Designing a Minibinder for TonB

A tyrosine, the only one in the site, sits on a strand beside a helix in the target, TonB from Gammaproteobacteria. The binder is an 83-residue miniprotein. Every structure and binding outcome here comes from computation, not measurement.

Target sequence: MAQRVSPAQEPRVDRAVGRERYLARLLRLIERQKSYPGAARRRNLEGRVEVSFTISCSGAVTDLQVAGGHGMLRKSARRAVQRALPLPAPPSGVKCPTRVRYRMLFELH

Starting binder: MSVFLRFDGYRAFAEAEPDEDEPGRYIFIVQLSRDDGQEIPMESGRLTRRSIRRVARRAPPDFDDEERRAYRALMAEFLRRLR

In silico complex, binder last:
Amino acid sequence: MAQRVSPAQEPRVDRAVGRERYLARLLRLIERQKSYPGAARRRNLEGRVEVSFTISCSGAVTDLQVAGGHGMLRKSARRAVQRALPLPAPPSGVKCPTRVRYRMLFELH
Amino acid sequence: MSVFLRFDGYRAFAEAEPDEDEPGRYIFIVQLSRDDGQEIPMESGRLTRRSIRRVARRAPPDFDDEERRAYRALMAEFLRRLR
Repeated sequence: MAQRVSPAQEPRVDRAVGRERYLARLLRLIERQKSYPGAARRRNLEGRVEVSFTISCSGAVTDLQVAGGHGMLRKSARRAVQRALPLPAPPSGVKCPTRVRYRMLFELH
Repeated sequence: MSVFLRFDGYRAFAEAEPDEDEPGRYIFIVQLSRDDGQEIPMESGRLTRRSIRRVARRAPPDFDDEERRAYRALMAEFLRRLR
């Protein structure tokens, strides 16, 4: 029941938001490296690519997996993650190592 | 700009910043997590304002009813602030 997330009691922003802010930082860094493939743009190919990887306490990325979408989009997604390395280490208060899993959107219009 | 909401078993977070390389687009991130530790996939993209509104109308198709409700609440608040 939404009432139990207490508006009168501030959420613990520093803990719950800490992980969310860290992950947002990672995804933002990766998005900044993302390129829309020219062939995909010419064909109006859009879609979602599933990206997952493990990030260590030092910020090292292992087990990068990319799935879904068209192959050209998957190739772009993998390259974006690789270009974003090195990623920042998880701050204190964020559990590590941890698995990051998300959908990278490719949209033209 | 960021919006964080916590409610009944879920945490929801959305962020958008102007894309320096493509005016009119935002680097957009949305996260929805269960308090029980089960992770729900986040989404990121370089989206126009119109596309962010479209995303706000549709939860990802694999969300259950609780996830959809959380997502819509987050996106309603996010859209109020995005203007």

Each design mutates the running best, initially the starting binder, and only a predicted improvement is carried forward. Mutated residues are always the binder's.

Design 1. Problem: Strand residue Ser44 lies against target Leu27, Glu31 and Tyr102, hydrogen-bonds to that glutamate, and pairs backbones with target Arg103 and Leu105. Is serine 44 to aspartate worth it? Solution: Probably not; binding is predicted to fall sharply. No reliable pose emerges, but a carboxylate beside target Glu31 would plausibly be repelled.

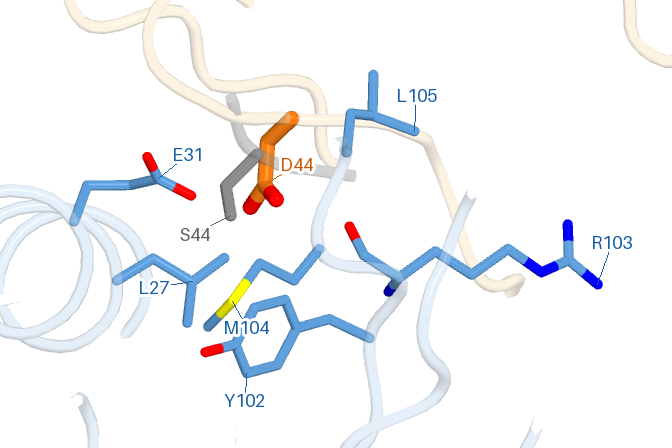
Serine 44 (gray) to aspartate (orange), laid onto the earlier pose, with target Leu27, Glu31 and Tyr102 (blue). In every panel, a dashed line is a polar contact in that particular model; some don't hold up in repeat predictions, and the text doesn't count them.

Design 2. Problem: On the binder's strands, Gln31 touches target Glu20 and hydrogen-bonds to its backbone, while Glu43 salt-bridges target Arg48 and touches target Arg103. Do glutamine 31 to glutamate and glutamate 43 to glycine favour binding? Solution: They are predicted to disfavour it strongly. Binder Glu31 bonds to target Ala24's backbone but remains against target Glu20, and Gly43 loses the bridge. Repulsion, the missing bridge or a looser strand could each contribute.

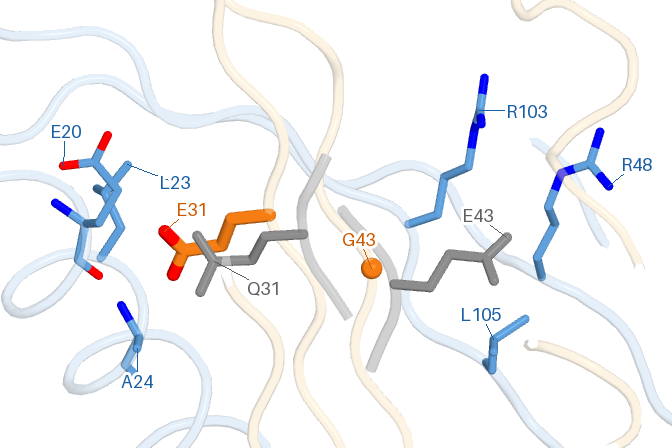
Glutamine 31 to glutamate and glutamate 43 to glycine, with target Glu20, Ala24, Arg48 and Arg103.

Design 3. Problem: Phe7 on the first strand and Asp8 in the next loop graze target Val5. What happens with phenylalanine 7 to methionine and aspartate 8 to leucine? Solution: Predicted binding stays put. Neither replacement holds a contact, suggesting peripheral positions.

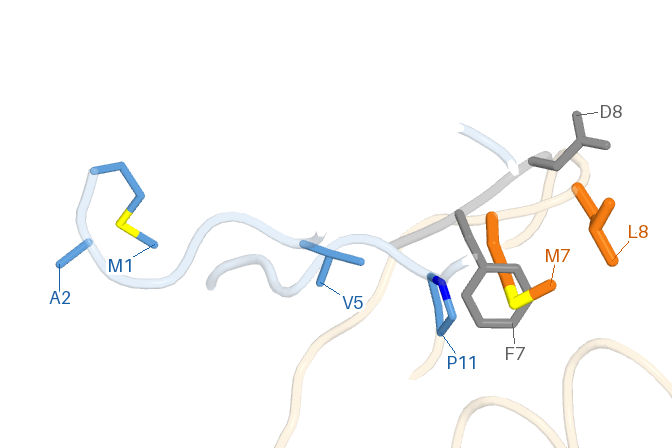
Phenylalanine 7 to methionine and aspartate 8 to leucine, with target Val5 and Pro11.

Design 4. Problem: Strand residue Phe4 rests on target Ala16 and Val17, and Ser44 on target Leu27, Glu31 and Tyr102. Are phenylalanine 4 to arginine and serine 44 to tyrosine worthwhile? Solution: Probably not; binding is predicted to fall. Arg4 salt-bridges target Glu20, while Tyr44 reaches target Arg28 but loses the hydrogen bond to target Glu31. The pose shifts, and binder Glu17 loses its salt bridges. Tyrosine's bulk may be responsible, though neither mutation is isolated.

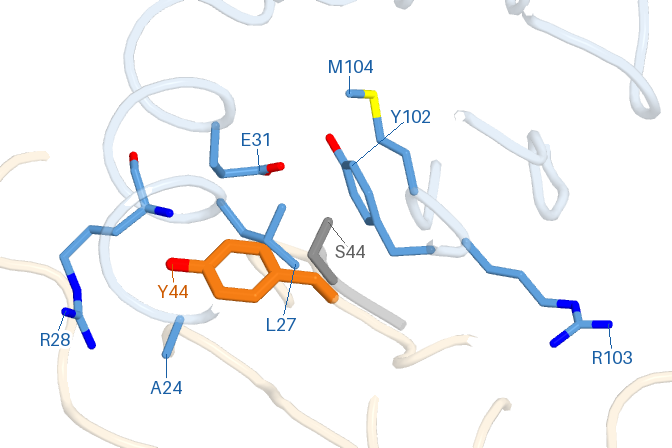
Serine 44 to tyrosine, with target Leu27, Arg28, Glu31 and Tyr102.

Design 5. Problem: Asp8 brushes target Val5, and strand residue Glu17 salt-bridges target Arg28 and Arg32. Do aspartate 8 to serine and glutamate 17 to asparagine favour or disfavour binding? Solution: They are predicted to do neither. Both lose contact, so these bridges seem dispensable, perhaps because water competes for the charges.

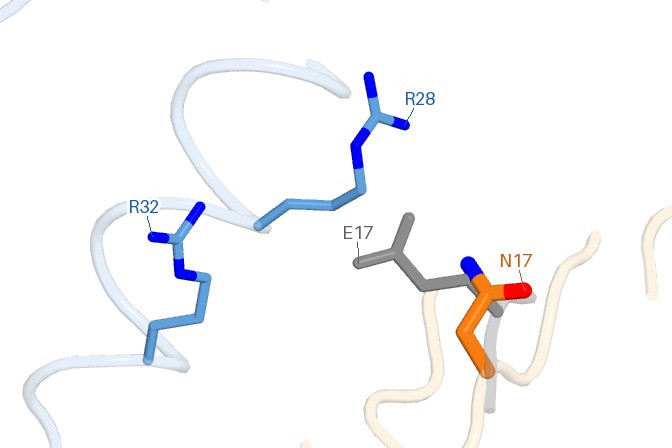
Glutamate 17 to asparagine, with target Arg28 and Arg32.

Design 6. Problem: Loop residue Pro61 just reaches target Arg48. What does proline 61 to serine do? Solution: Modelled binding holds level. Serine finds no lasting partner, and there is probably little to lose here.

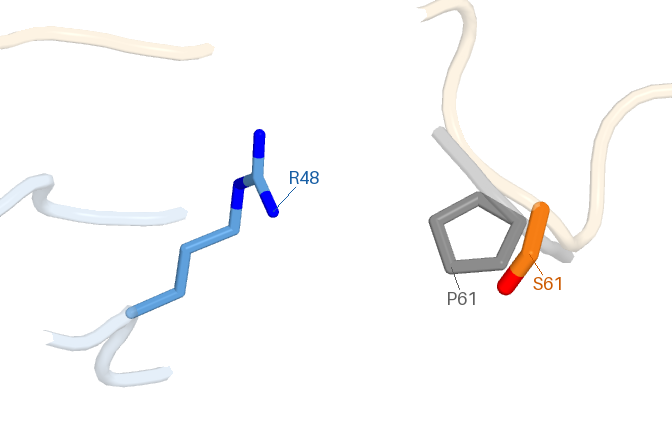
Proline 61 to serine, with target Arg48.

Design 7. Problem: Phe4 lies against target Ala16 and Val17. Is phenylalanine 4 to tryptophan worth it? Solution: Not for binding; no change is expected. The pose shifts, the larger ring meets target Glu20, and binder Gln31 loses its hydrogen bond there, apparently an even trade.

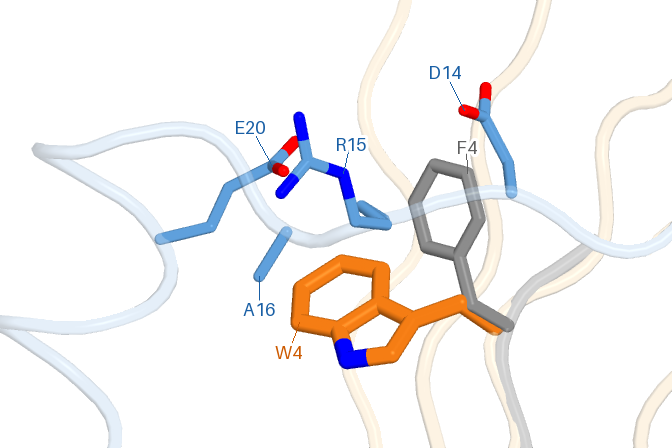
Phenylalanine 4 to tryptophan, the old binder laid onto the new pose, with target Ala16 and Glu20.

Design 8. Problem: Strand residue Glu15 salt-bridges target Arg28, and loop residue Glu39 bridges target Arg19. Do glutamate 15 to aspartate and glutamate 39 to glutamine help or hinder binding? Solution: Neither, by prediction. The shorter Asp15 keeps its bridge, while Gln39 only skims target Arg19, suggesting that the latter charge pair is optional.

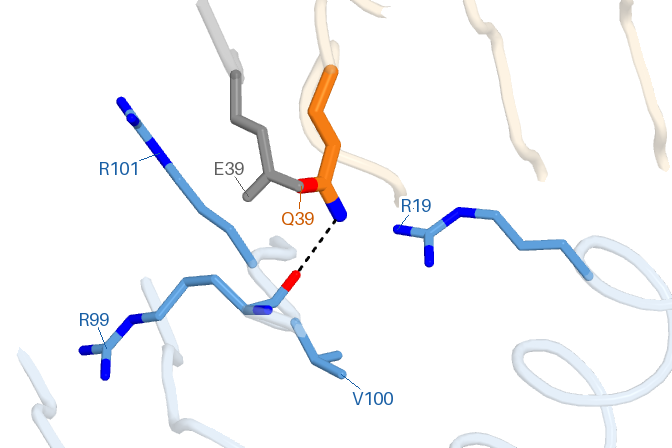
Glutamate 39 to glutamine, with target Arg19 and Arg101.

Design 9. Problem: Glu15 bridges target Arg28, and loop residue Met42 nestles against target Leu23, Leu27 and Tyr102. What follows from glutamate 15 to glutamine and methionine 42 to glycine? Solution: Predicted binding stays put. Gln15 hydrogen-bonds to target Arg28. Gly42 keeps a backbone bond to target Arg103 and adds one to target Arg101, which may offset the lost hydrophobic contact.

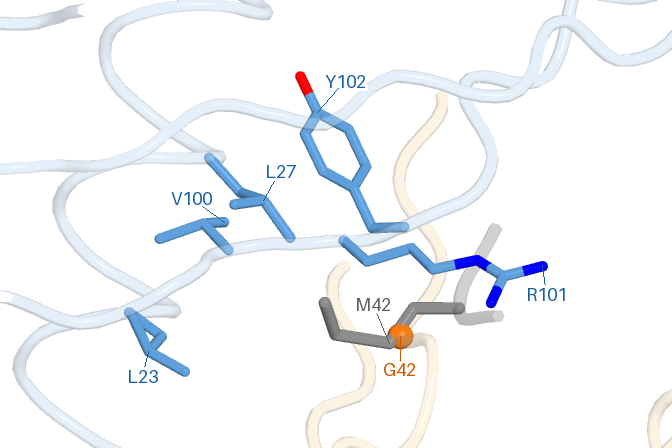
Methionine 42 to glycine, with target Leu23, Leu27, Arg101 and Tyr102.

Design 10. Problem: Arg6, on the first strand, has no regular target partner. Is arginine 6 to methionine worthwhile? Solution: Not for binding; no change is expected. Methionine grazes target Val5, probably too lightly to matter.

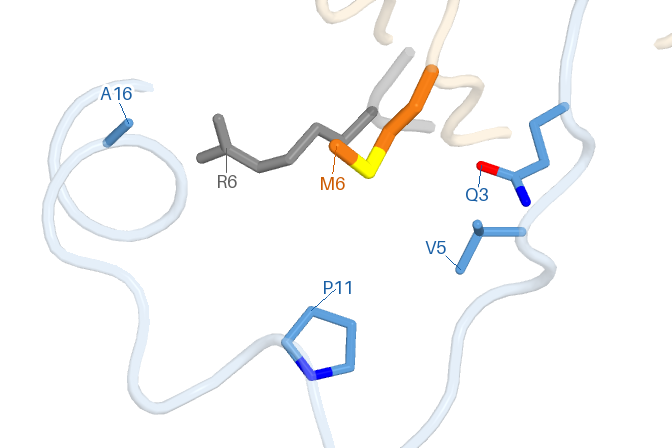
Arginine 6 to methionine, with target Val5 and Pro11.

Design 11. Problem: Leu5, on the same strand, also lacks a lasting contact. Does leucine 5 to isoleucine favour binding? Solution: It is predicted to, and this design becomes the running best. Ile5 settles against target Pro11, Arg12 and Val13, while binder Phe4 and Arg6 gain backbone bonds to target Asp14 and Arg12. Isoleucine's beta-branched side chain suits strands and may encourage this pairing.

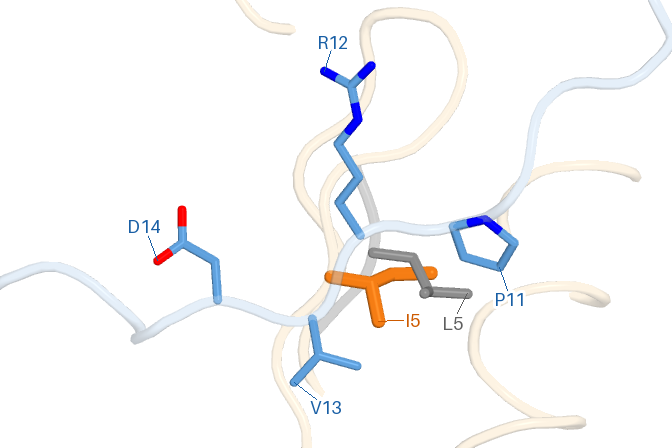
Leucine 5 to isoleucine, with target Pro11, Arg12, Val13 and Asp14.

Design 12. Problem: Helix residue Ser51 hydrogen-bonds to target Glu107 and the backbone of target His109. What happens with serine 51 to alanine? Solution: Computed binding is about the same. Ala51 merely brushes target His109, but binder Glu43 and Leu47 gain contact with target Leu105, possibly compensating.

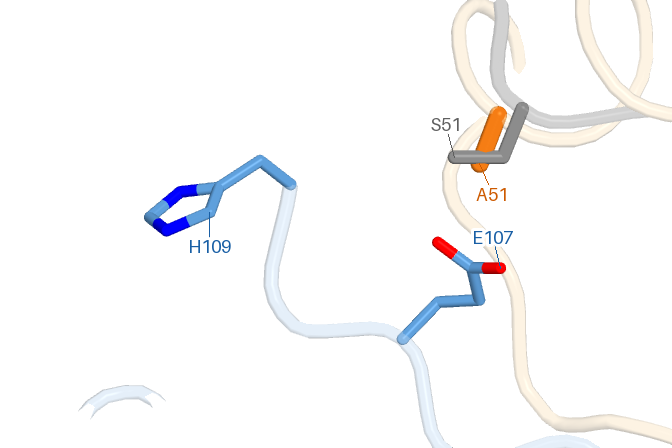
Serine 51 to alanine, with target Glu107 and His109.

Design 13. Problem: Arg6 now pairs backbones with target Arg12 and salt-bridges target Asp14; loop residue Ile40 holds no contact. Are arginine 6 to glutamate and isoleucine 40 to valine worth it? Solution: Not for binding; no change is expected. Neither replacement engages the target, and binder Phe4 leaves target Asp14, so this pairing appears inessential.

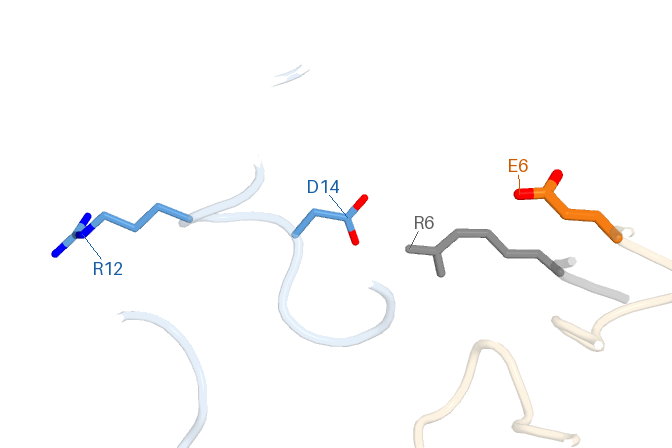
Arginine 6 to glutamate, with target Arg12 and Asp14.

Design 14. Problem: Arg6 holds target Arg12 and Asp14, while loop residue Gly9 has no stable partner. Do arginine 6 to lysine and glycine 9 to leucine favour or disfavour binding? Solution: They are predicted to do neither. Both replacements lack lasting contacts; a new hydrogen bond from binder Ser33 to target Glu20 may help balance the losses.

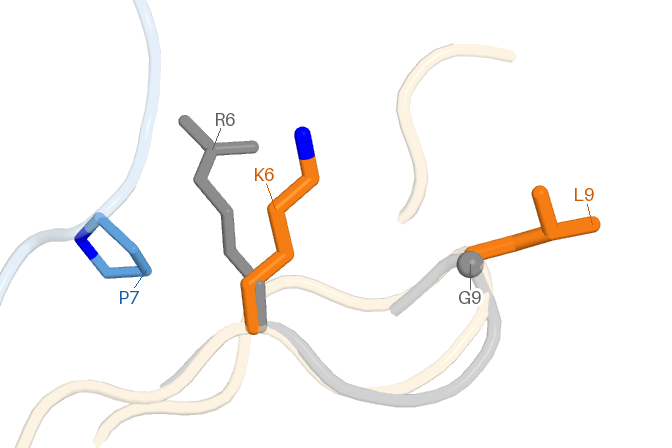
Arginine 6 to lysine and glycine 9 to leucine, the old binder laid onto the new pose, with target Pro7.

Design 15. Problem: Neither strand residue Phe28 nor loop residue Ala59 consistently meets the target. What happens with phenylalanine 28 to valine and alanine 59 to proline? Solution: Predicted binding increases, and both join Ile5 in the running best. Val28 stays out of contact, and Pro59 only grazes target Arg48. Elsewhere, binder Ser33 and Met42 engage target Glu20, and binder Glu17 regains target Arg32. Direct contacts do not explain the gain; either mutation might steady the fold.

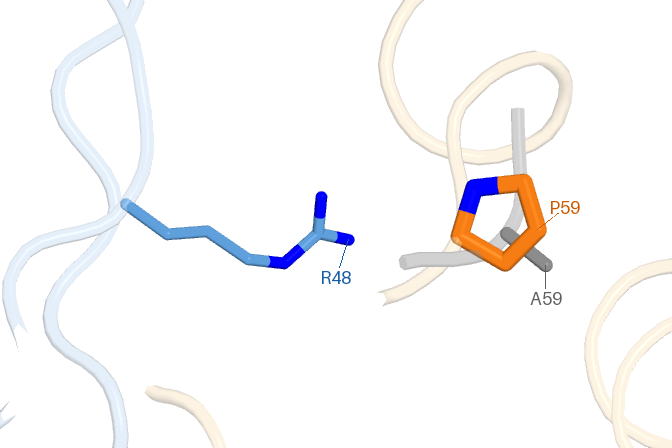
Alanine 59 to proline, the old binder laid onto the new pose, with target Arg48.

Design 16. Problem: Phe4 now only skims target Gln9. Is phenylalanine 4 to leucine worthwhile? Solution: Not for binding; no change is expected. Leucine makes no persistent contact, suggesting that the ring contributes little.

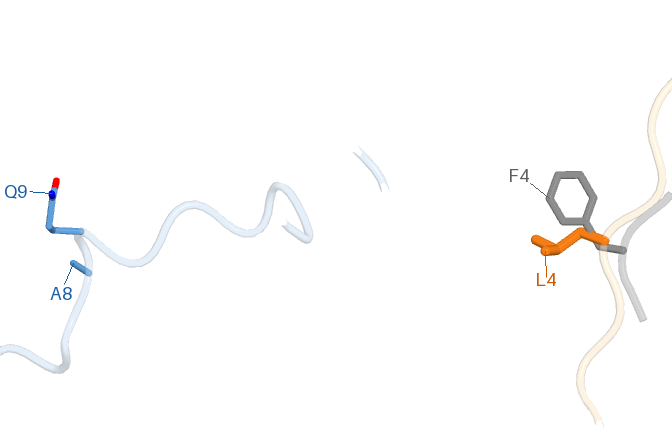
Phenylalanine 4 to leucine, with target Ala8 and Gln9.

Design 17. Problem: Phe4 skims target Gln9, and Glu39 salt-bridges target Arg19. Do phenylalanine 4 to leucine and glutamate 39 to isoleucine favour binding? Solution: They are predicted to disfavour it. Leu4 again lacks a partner, and Ile39 rests on target Arg19 without a bridge. Leu4 alone is neutral, which implicates Ile39. Since glutamine is tolerated there in design 8, a branched, nonpolar side chain seems a likelier cause than lost charge alone.

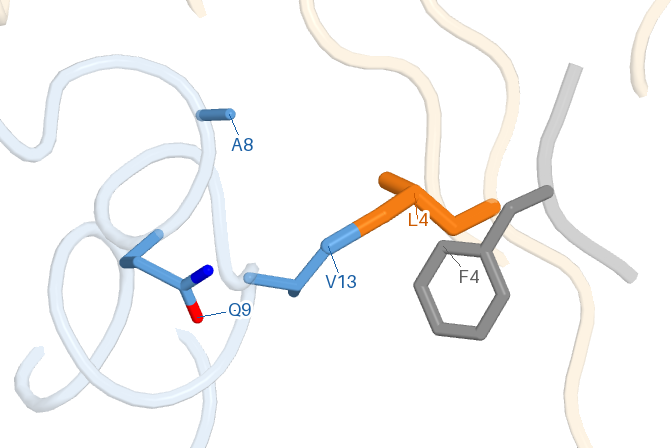
Phenylalanine 4 to leucine, with target Ala8, Gln9 and Val13.

Design 15 is the overall best and is predicted to bind better than the start. It carries leucine 5 to isoleucine, phenylalanine 28 to valine and alanine 59 to proline.

Final binder: MSVFIRFDGYRAFAEAEPDEDEPGRYIVIVQLSRDDGQEIPMESGRLTRRSIRRVARRPPPDFDDEERRAYRALMAEFLRRLR

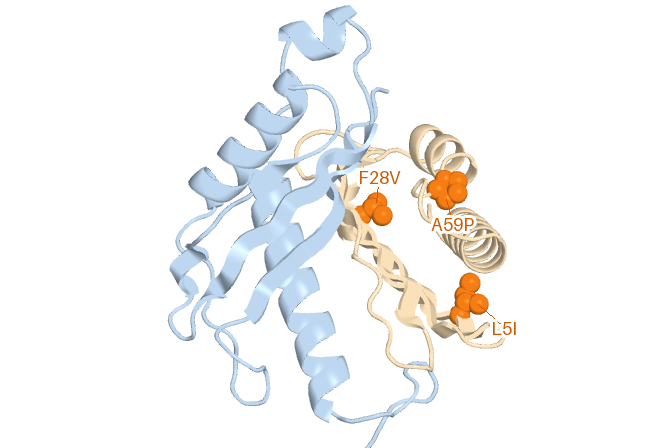
The final complex, with the target pale blue, the binder pale orange and the mutated side chains as orange spheres.

The predictions favour a binder whose positions 42 and 44 pair backbones with target Arg103 and Leu105, with a small, neutral serine at 44 beside target Tyr102. Hydrophobic binder Ile27 and Ile29, never varied here, cover the target helix, while binder Glu43 and Arg54 meet opposite charges at target Arg48 and Glu107. The predictions also favour isoleucine at binder position 5, valine 28 together with proline 59, and a polar side chain at 39. They argue against aspartate at 44, probably against bulk there and isoleucine at 39, and against combining glutamate at binder position 31 with glycine at 43.